User: The target is coenzyme PQQ synthesis protein D (PqqD) from Clostridia.

Target sequence: MAKKTSKKDLRNYLDFIPVHHEQYSYTVSDNGAVTVYVENKGVFNKIAQVVFKKPRISQIHLDEMGNFIWPLMDGKNTVYDIAEQVKAHFGEKAEPLYNRLVQYMRNLESYGFIRFKE

Starting minibinder: DEDEEFERIIAERFKGVTSFDEMLRVIREIAVEYADSSDDKFMFSQFFASAESAKARGDESVETLKSIVEEVMHRFLAGKLQGPLNPEIALAAQ

The predicted pose of the binder on its target:
């Protein structure tokens, strides 16, 4: 079970300012589509590359919300600022907004795609 | 360097290996010898489960193994990006 964010933890988290690590690149197309580039590391992936001719770098195409959120993690917006923009753009489609957004960003931080300025 | 050397080791282990069963055996040997990380253990576990299921169905082609490899890579990356998103993963043709 995923760990639930307490109300106090959520409030503190909303003041954080996310920014991408330089080692992870992405592109934004003219229509706003985001592609993230991830190096395929490890023994399994090395077999995949050598034997099955799979790429060293995978391209990850984000969904509509990801396309919107990813460029906003720019070292200037707080999590709250991003949440307000997501709410304004997606409305009810984003609900439950804060839990989804905070969990998403915790996952991105744990995987190393973002860090938080303090 | 070390990355090139390991690639060479893998390539040598697969020399002359052309069948589903032979490939599965060599992949299992390499996993036992070299796979220490939790990420590798997850991906190999998924691969072997899918390969054994395919074998049970009589689906024992090398192309099936290639497809399973793609699926495992896809699941692994999707699991890392879960959240309010359902990212579609595309393998680069490069």
């Amino acid at each position: 079970m995923a760990k639930k964010t307490s109300k106090k933890d959520l409030r503190n988290y909303l003041d954080f300012i996310p920014v991408h690590h330089e080692q992870y690149s992405y592109t934004v197309s003219d229509n706003g589509a985001v592609t993230v580039y991830v190096e395929n590391k490890g023994v399994f992936n090395k077999i995949a590359q050598v034997v099955f001719k799979k790429p060293r770098i995978s391209q990850i195409h984000l969904d509509e919300m990801g396309n919107f959120i990813w460029p906003l993690m720019d070292g200037k917006n707080t999590v709250y600022d991003i949440a307000e923009q997501v709410k304004a753009h997606f409305g009810e489609k984003a609900e439950p907004l804060y839990n989804r957004l905070v969990q998403y960003m915790r996952n991105l931080e744990s995987y190393g795609f973002i860090r938080f300025k303090e | 360097d070390e990355d090139e050397e390991f690639e060479r080791i893998i390539a040598e282990r697969f020399k002359g290996v052309t069948s589903f069963d032979e490939m599965l055996r060599v992949i299992r040997e390499i996993a036992v010898e070299y796979a220490d990380s939790s990420d590798d253990k997850f991906m190999f576990s998924q691969f072997f489960a899918s390969a054994e299921s395919a074998k049970a169905r009589g689906d024992e082609s090398v192309e099936t193994l290639k497809s399973i490899v793609e699926e495992v890579m896809h699941r692994f990356l999707a699991g890392k990006l879960q959240g309010p998103l359902n990212p579609e993963i595309a393998l680069a043709a490069q």

Expert: All structures and binding outcomes discussed here are computed predictions, not measurements.

User: Binder Asp3 forms salt bridges with target Lys46 and Arg56, binder Lys66 touches target Phe52 and Lys54, and binder Gln82 has a backbone hydrogen bond to target Asn107. Tell me if Asp3→Glu, Lys66→Phe and Gln82→Arg compromise binding.

Expert: No, predicted binding is intact, but no better, so the starting design stays. Glu3 keeps the negative charge and both salt bridges. Phe66 touches only target Phe52, and Arg82 finds no lasting partner.

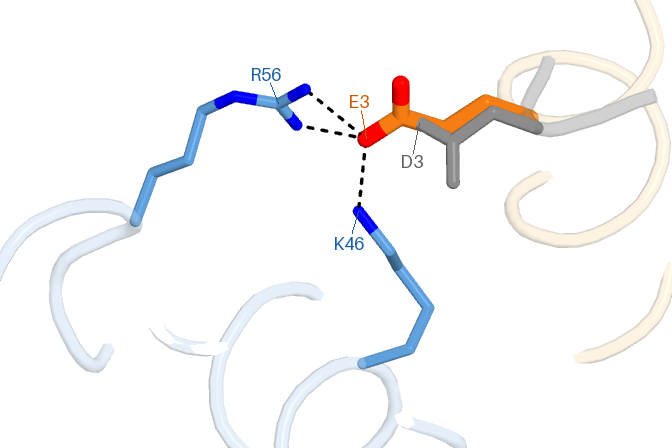
Asp3→Glu beside target Lys46 and Arg56, with the old side chain gray, the new one orange and target residues blue. Throughout, dashed lines are the polar contacts of just the one model drawn; only those that persist from model to model count as bonds in the text.

User: Binder Glu7 pairs with target Lys46 and Arg56, binder Asp40 hydrogen-bonds to the backbone of target Val43 and Phe44, and binder Gly83 grazes target Tyr104 and Asn107. How do Glu7→Lys, Asp40→Asn and Gly83→Met affect the thermodynamic favourability of binding?

Expert: It is predicted to be unaffected, and the mutations are dropped. In a shifted pose, Lys7 loses the salt bridges, Asn40 keeps the hydrogen bonds, and Met83 reaches target Met65, Arg100, Leu101 and Tyr104. Gains and losses may cancel.

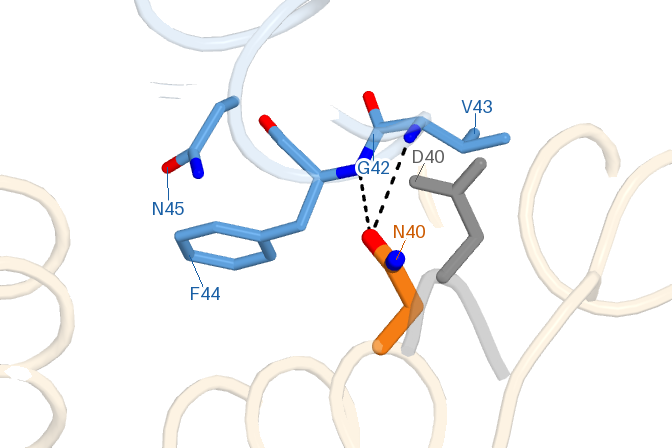
Asp40→Asn beside target Gly42, Val43, Phe44 and Asn45.

User: Binder Lys80 rests against target Tyr111. Does Lys80→Ile enhance binding?

Expert: Yes, it enhances predicted binding, and this becomes the best design so far. Ile80 still meets target Tyr111 and adds a backbone hydrogen bond to target Asn107, while binder Leu81 reaches target Val36. A compact, nonpolar side chain probably suits this aromatic neighbourhood better than a flexible, charged one.

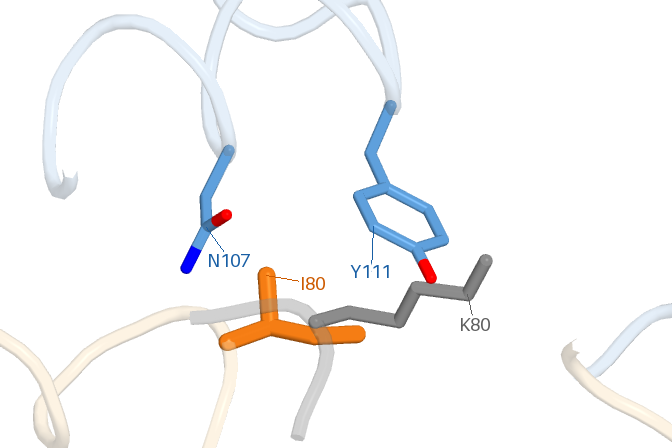
Lys80→Ile with target Asn107 and Tyr111.

User: The binder's Phe44 contacts the target's Val43, Phe44 and Ile47. Is Phe44→Tyr predicted to improve on the best design so far?

Expert: No, they are roughly equal, so phenylalanine stays. Tyr44 loses target Val43 but keeps the other contacts, suggesting that the ring does the work and the hydroxyl adds little.

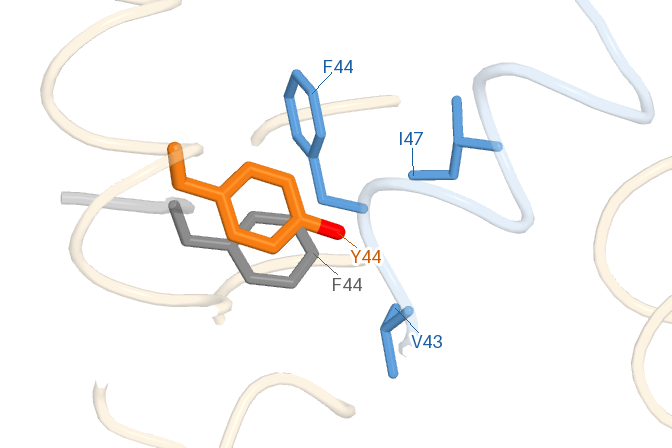
Binder Phe44→Tyr against target Val43, Phe44 and Ile47.

User: Binder Phe6 touches target Val43 and Lys46, binder Met43 touches target Phe44 and Asn45, and binder Glu70 forms a salt bridge with target Lys54. Do Phe6→Met, Met43→Leu and Glu70→Gly make a stronger binder?

Expert: Yes, stronger by prediction, and all three join Ile80 in the best design so far. Met6 keeps target Lys46, and Leu43 keeps target Phe44. Gly70 gives up the salt bridge, but target Lys54 now meets binder Val69 and hydrogen-bonds to the backbone of binder Lys66. That rearrangement may help, though no single mutation can take the credit.

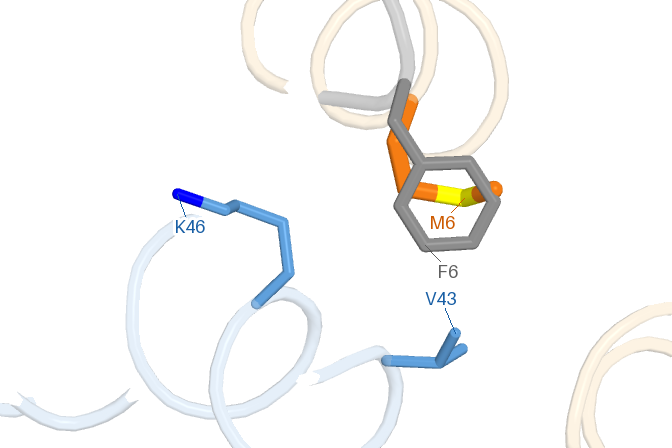
Phe6→Met near target Val43 and Lys46.

User: Binder Leu43 and Phe47 lie against target Phe44, and binder Leu77 against target Val38 and Ile60. Does binding get worse or better with Leu43→His, Phe47→Val and Leu77→Arg?

Expert: Much worse, the predictions say. The new residues keep the same partners, but binder Lys66 and Val69 lose their recent gains at target Lys54. Placing a charge against nonpolar residues and removing an aromatic ring are both plausible costs.

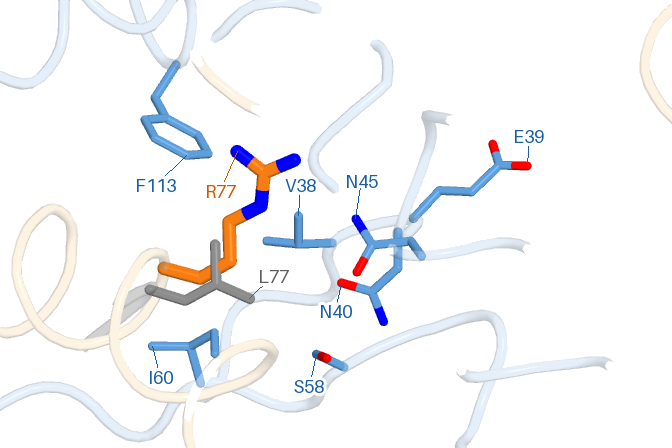
Leu77→Arg among target residues including Val38, Ile60 and Phe113.

User: Binder Leu43 touches target Phe44, binder Leu81 sits among target Val36, Ile60, Trp70 and Phe113, and binder Leu85 meets target Met65. Tell me if Leu43→Lys, Leu81→Phe and Leu85→Phe compromise binding.

Expert: No, modelled binding holds about level, and the leucines stay. Lys43 keeps its partner, Phe81 adds target Val38, Leu62 and Leu108, and Phe85 adds target Ile69, Arg100, Leu101 and Tyr104. Both rings seem to fit, though the lysine could mask a benefit.

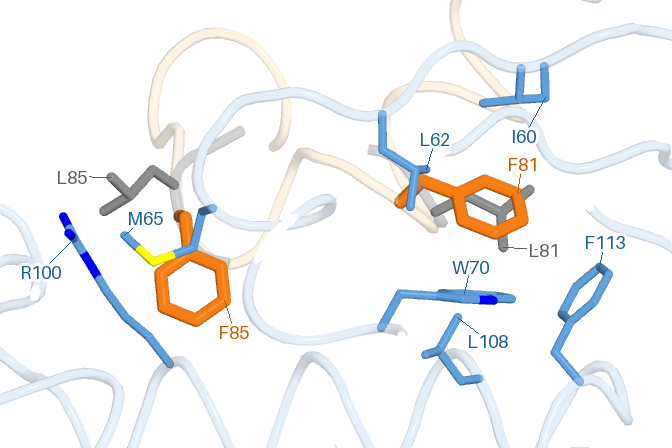
Leu81→Phe and Leu85→Phe with target residues including Ile60, Met65, Trp70 and Arg100.

User: Binder Pro84, in a loop, contacts target Met65, Ile69, Arg100 and Tyr104. How does Pro84→Gln affect the favourability of binding?

Expert: It is essentially unaffected in the predictions, so proline stays. Gln84 lies against target Gln103 and Tyr104, and binder Gln82 gains a hydrogen bond to the backbone of target His61. The loop can apparently trade one set of contacts for another.

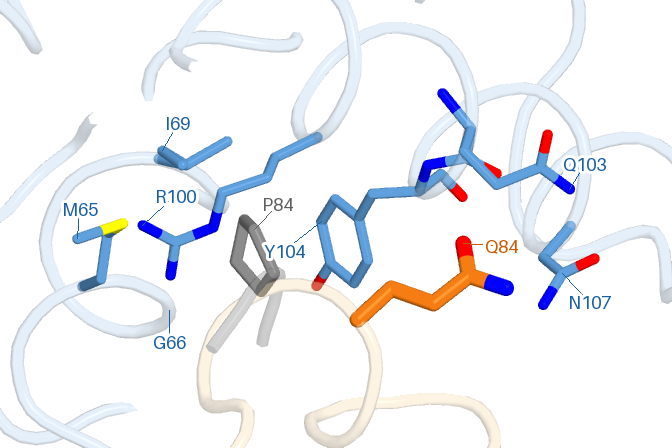
Pro84→Gln with target residues including Met65, Arg100, Gln103 and Tyr104.

User: Binder Asp3 and His74 only brush target Lys46 and Ile60, respectively. Binder Leu81 occupies its nonpolar pocket, with a backbone hydrogen bond to target Tyr104. Do Asp3→Ser, His74→Asn and Leu81→Tyr enhance binding?

Expert: No, they sharply reduce predicted binding. Ser3 hydrogen-bonds to target Lys46, Asn74 has no stable contact, and Tyr81 loses target Val36, Trp70 and Tyr104. Since phenylalanine appears to fit here, burying tyrosine's hydroxyl is a likelier problem than ring size, though the other mutations may contribute.

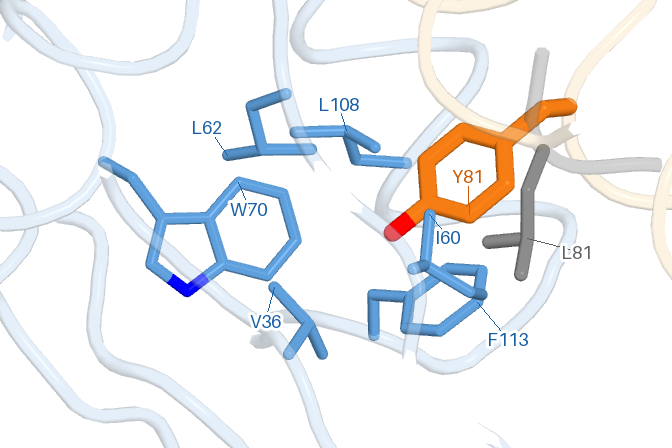
Leu81→Tyr near target Val36, Ile60, Trp70 and Phe113, with the old binder overlaid on the new pose.

User: Binder Ile27 touches target Ile47 and Phe52, binder Phe76 touches target Tyr111, and binder Pro84 sits by target Met65, Ile69, Arg100 and Tyr104. Are Ile27→Tyr, Phe76→Trp and Pro84→Ile a predicted improvement?

Expert: No, a step backward. All keep their partners, Tyr27 adds target Phe44, and Ile84 adds target Leu101 and a backbone hydrogen bond to target Arg100. However, binder Met6 and Leu65 lose their contacts, so the extra bulk may disturb packing elsewhere.

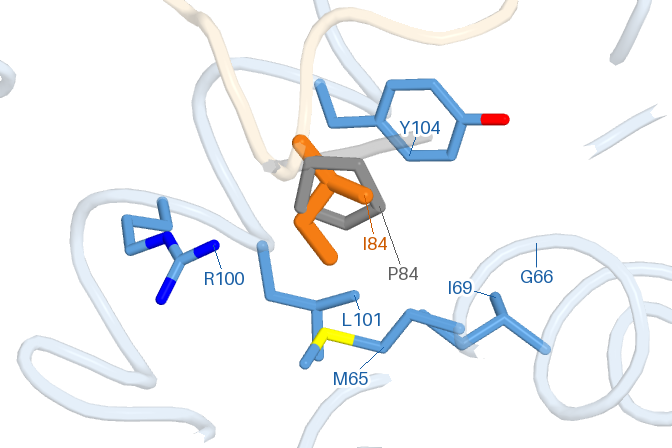
Pro84→Ile with target residues including Met65, Arg100, Leu101 and Tyr104.

User: Binder Leu43 meets target Phe44, binder Ser67 has no regular partner, and binder Ala78 skims target Ile60. Do Leu43→Met, Ser67→Asp and Ala78→Leu make a stronger binder?

Expert: No, it is computed to be equivalent, and none is kept. Contacts at all three positions stay much the same, and methionine probably serves as a similar nonpolar partner for target Phe44.

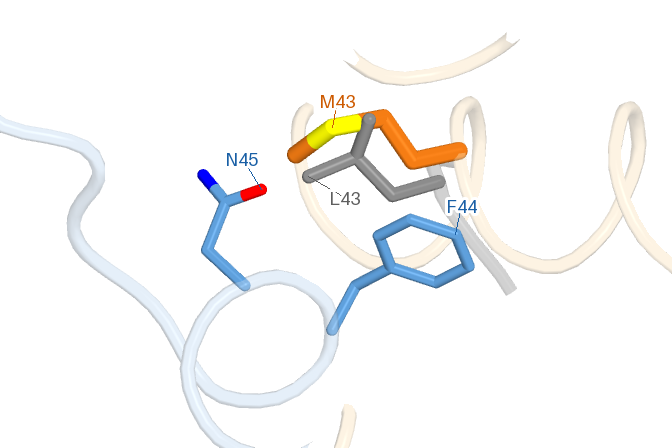
Leu43→Met beside target Phe44 and Asn45.

User: Binder Phe47 leans on target Phe44. Does binding get worse or better with Phe47→Lys?

Expert: Far worse, by prediction. Lys47 still reaches target Phe44, but binder Ile27 loses target Phe52, and binder Glu7 loses its salt bridge to target Arg56. A charged chain is probably a poor substitute for a ring in this hydrophobic cluster, and may unsettle the surrounding helices.

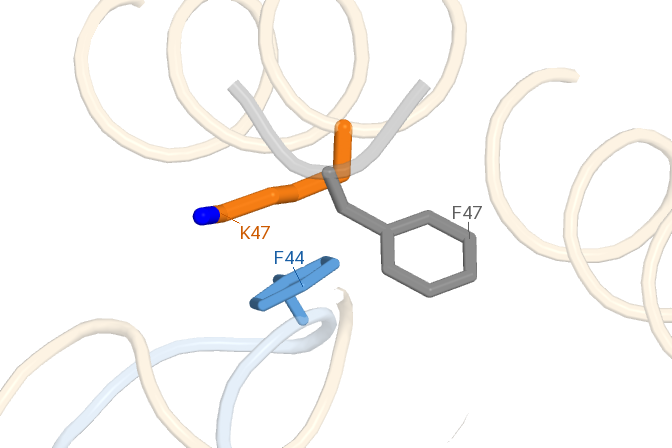
Phe47→Lys beside target Phe44, with the old binder overlaid on the new pose.

User: Binder Ser67 makes no consistent contact with the target. Tell me if Ser67→Asp alone compromises binding.

Expert: No, expected binding is unchanged, and serine stays. Asp67 also lacks a target partner, which likely explains why the added charge matters so little.

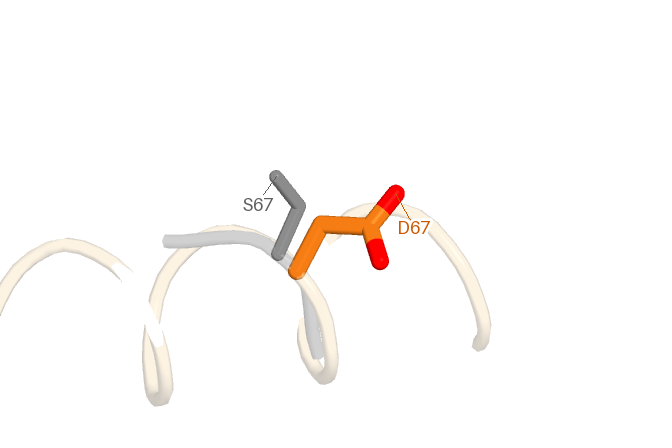
Ser67→Asp, with no target residue near enough to show.

User: Binder Leu43 sits against target Phe44. How does Leu43→Arg affect the favourability of binding?

Expert: It is predicted to go down, although Arg43 keeps that contact and adds a hydrogen bond to the backbone of target Lys41. The contacts don't explain the drop, and charge alone may not either, since lysine appears here in a design that holds level.

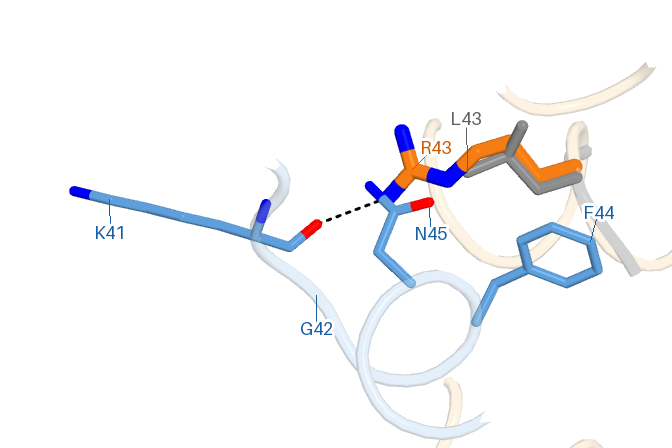
Leu43→Arg with target Lys41, Gly42, Phe44 and Asn45.

User: Binder Leu77 covers target Val38 and Ile60, binder Gly83 grazes target Asp63, Gly66 and Tyr104, and binder Leu85 touches target Met65. Do Leu77→Val, Gly83→Lys and Leu85→Gln enhance binding?

Expert: No, they greatly reduce modelled binding. Val77 keeps its partners, Lys83 touches target Met65 but lies near the positive target Arg100, and Gln85 only brushes target Asp63. Charge repulsion and poorer nonpolar packing could both contribute.

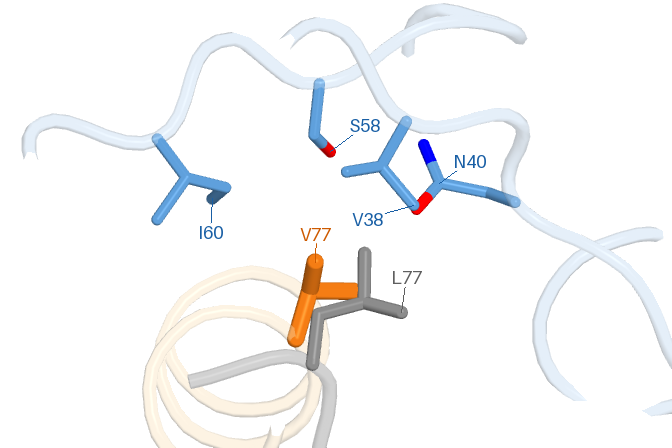
Leu77→Val with target Val38, Asn40, Ser58 and Ile60.

User: Binder His74 skims target Ile60, binder Ile80 contacts target Tyr111 and Phe113, and binder Pro84 contacts target Met65, Ile69, Arg100 and Tyr104. Are His74→Ile, Ile80→Val and Pro84→Leu predicted to improve on the best design so far?

Expert: No, they are a step backward. Ile74 and Val80 keep the same neighbours, while Leu84 rests on target Gln103 and Tyr104, with a backbone hydrogen bond to target Arg100. Glutamine makes a similar move without penalty, so the smaller Val80 may be responsible, but this design doesn't isolate it.

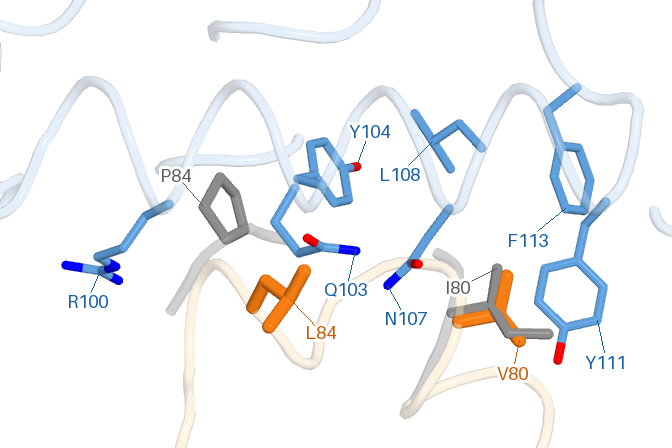
Pro84→Leu and Ile80→Val with target residues including Arg100, Tyr104, Tyr111 and Phe113.

User: Binder Leu65 touches target Phe52. Does Leu65→Val make a stronger binder?

Expert: No, the two are equivalent in the predictions, and leucine stays. Val65 still reaches target Phe52, so a shorter nonpolar side chain seems sufficient, despite some contacts lost elsewhere.

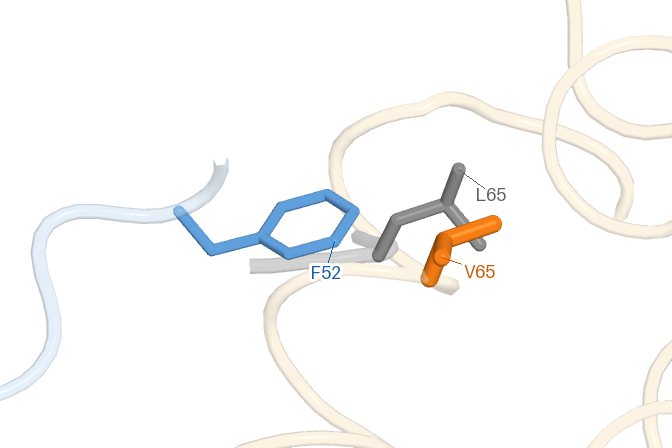
Leu65→Val beside target Phe52.

User: Binder Ile80 nestles against target Tyr111 and Phe113. Does binding get worse or better with Ile80→Tyr?

Expert: It is expected to get worse. Tyr80 keeps target Tyr111 but trades target Phe113 for Asn107. The long, flat side chain probably fits this spot less well than branched isoleucine.

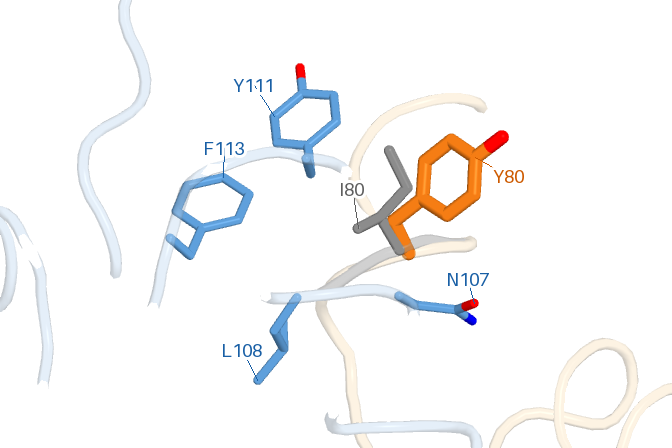
Ile80→Tyr with target Asn107, Leu108, Tyr111 and Phe113.

User: Binder Gly83 lightly contacts target Asp63, Gly66 and Tyr104. Tell me if Gly83→Asn compromises binding.

Expert: Yes, predicted binding is compromised. Asn83 finds no lasting partner, and binder Gln82 loses target Leu62. Methionine is tolerated here in an earlier combination, so unrewarded polarity is a likelier cause than size alone.

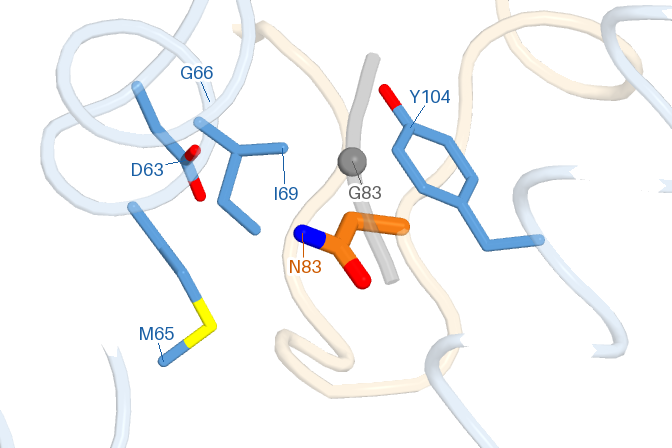
Gly83→Asn near target Asp63, Met65, Gly66, Ile69 and Tyr104.

User: Which design is best overall?

Expert: The one carrying Phe6→Met, Met43→Leu, Glu70→Gly and Lys80→Ile. It is predicted to bind far better than the starting design, with a confidently modelled interface.

Final sequence: DEDEEMERIIAERFKGVTSFDEMLRVIREIAVEYADSSDDKFLFSQFFASAESAKARGDESVETLKSIVGEVMHRFLAGILQGPLNPEIALAAQ

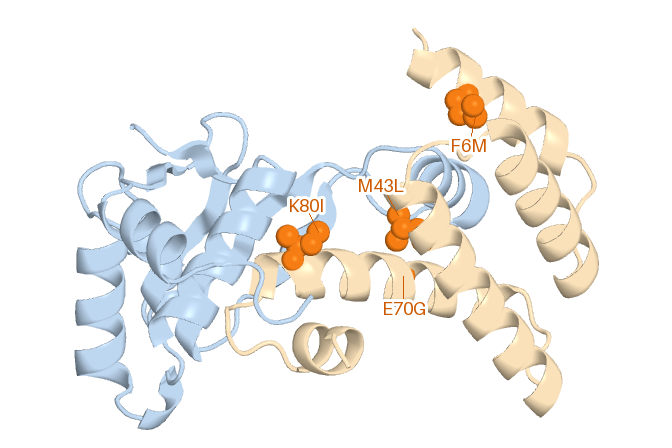
The final complex, with the target pale blue, the binder pale orange and side chains that differ from the start as orange spheres.

User: What does this target want from a binder?

Expert: The predictions favour nonpolar coverage of two regions. One is the target helix bearing Val43, Phe44, Ile47 and Phe52, met by binder Ile10, Ile27, Leu43, Phe44, Phe47 and Val69. Binder Phe47 has the clearest support, while position 43 accepts leucine or methionine and position 44 phenylalanine or tyrosine.

The other region includes target Val36, Val38, Ile60, Trp70, Tyr111 and Phe113. Here the favoured binder has leucine at 77, isoleucine at 80 and a wholly nonpolar side chain at 81, followed by a loop whose Pro84 and Leu85 cover target Met65.

On the binder, the predictions argue against lysine at 47, arginine at 43, lysine or tyrosine at 80 and asparagine at 83. Arginine at 77, tyrosine at 81, lysine at 83 and glutamine at 85 are suspect, though seen only alongside other mutations. Overall, well-fitted hydrophobic side chains appear to matter more for predicted binding than extra contacts or salt bridges at the rim.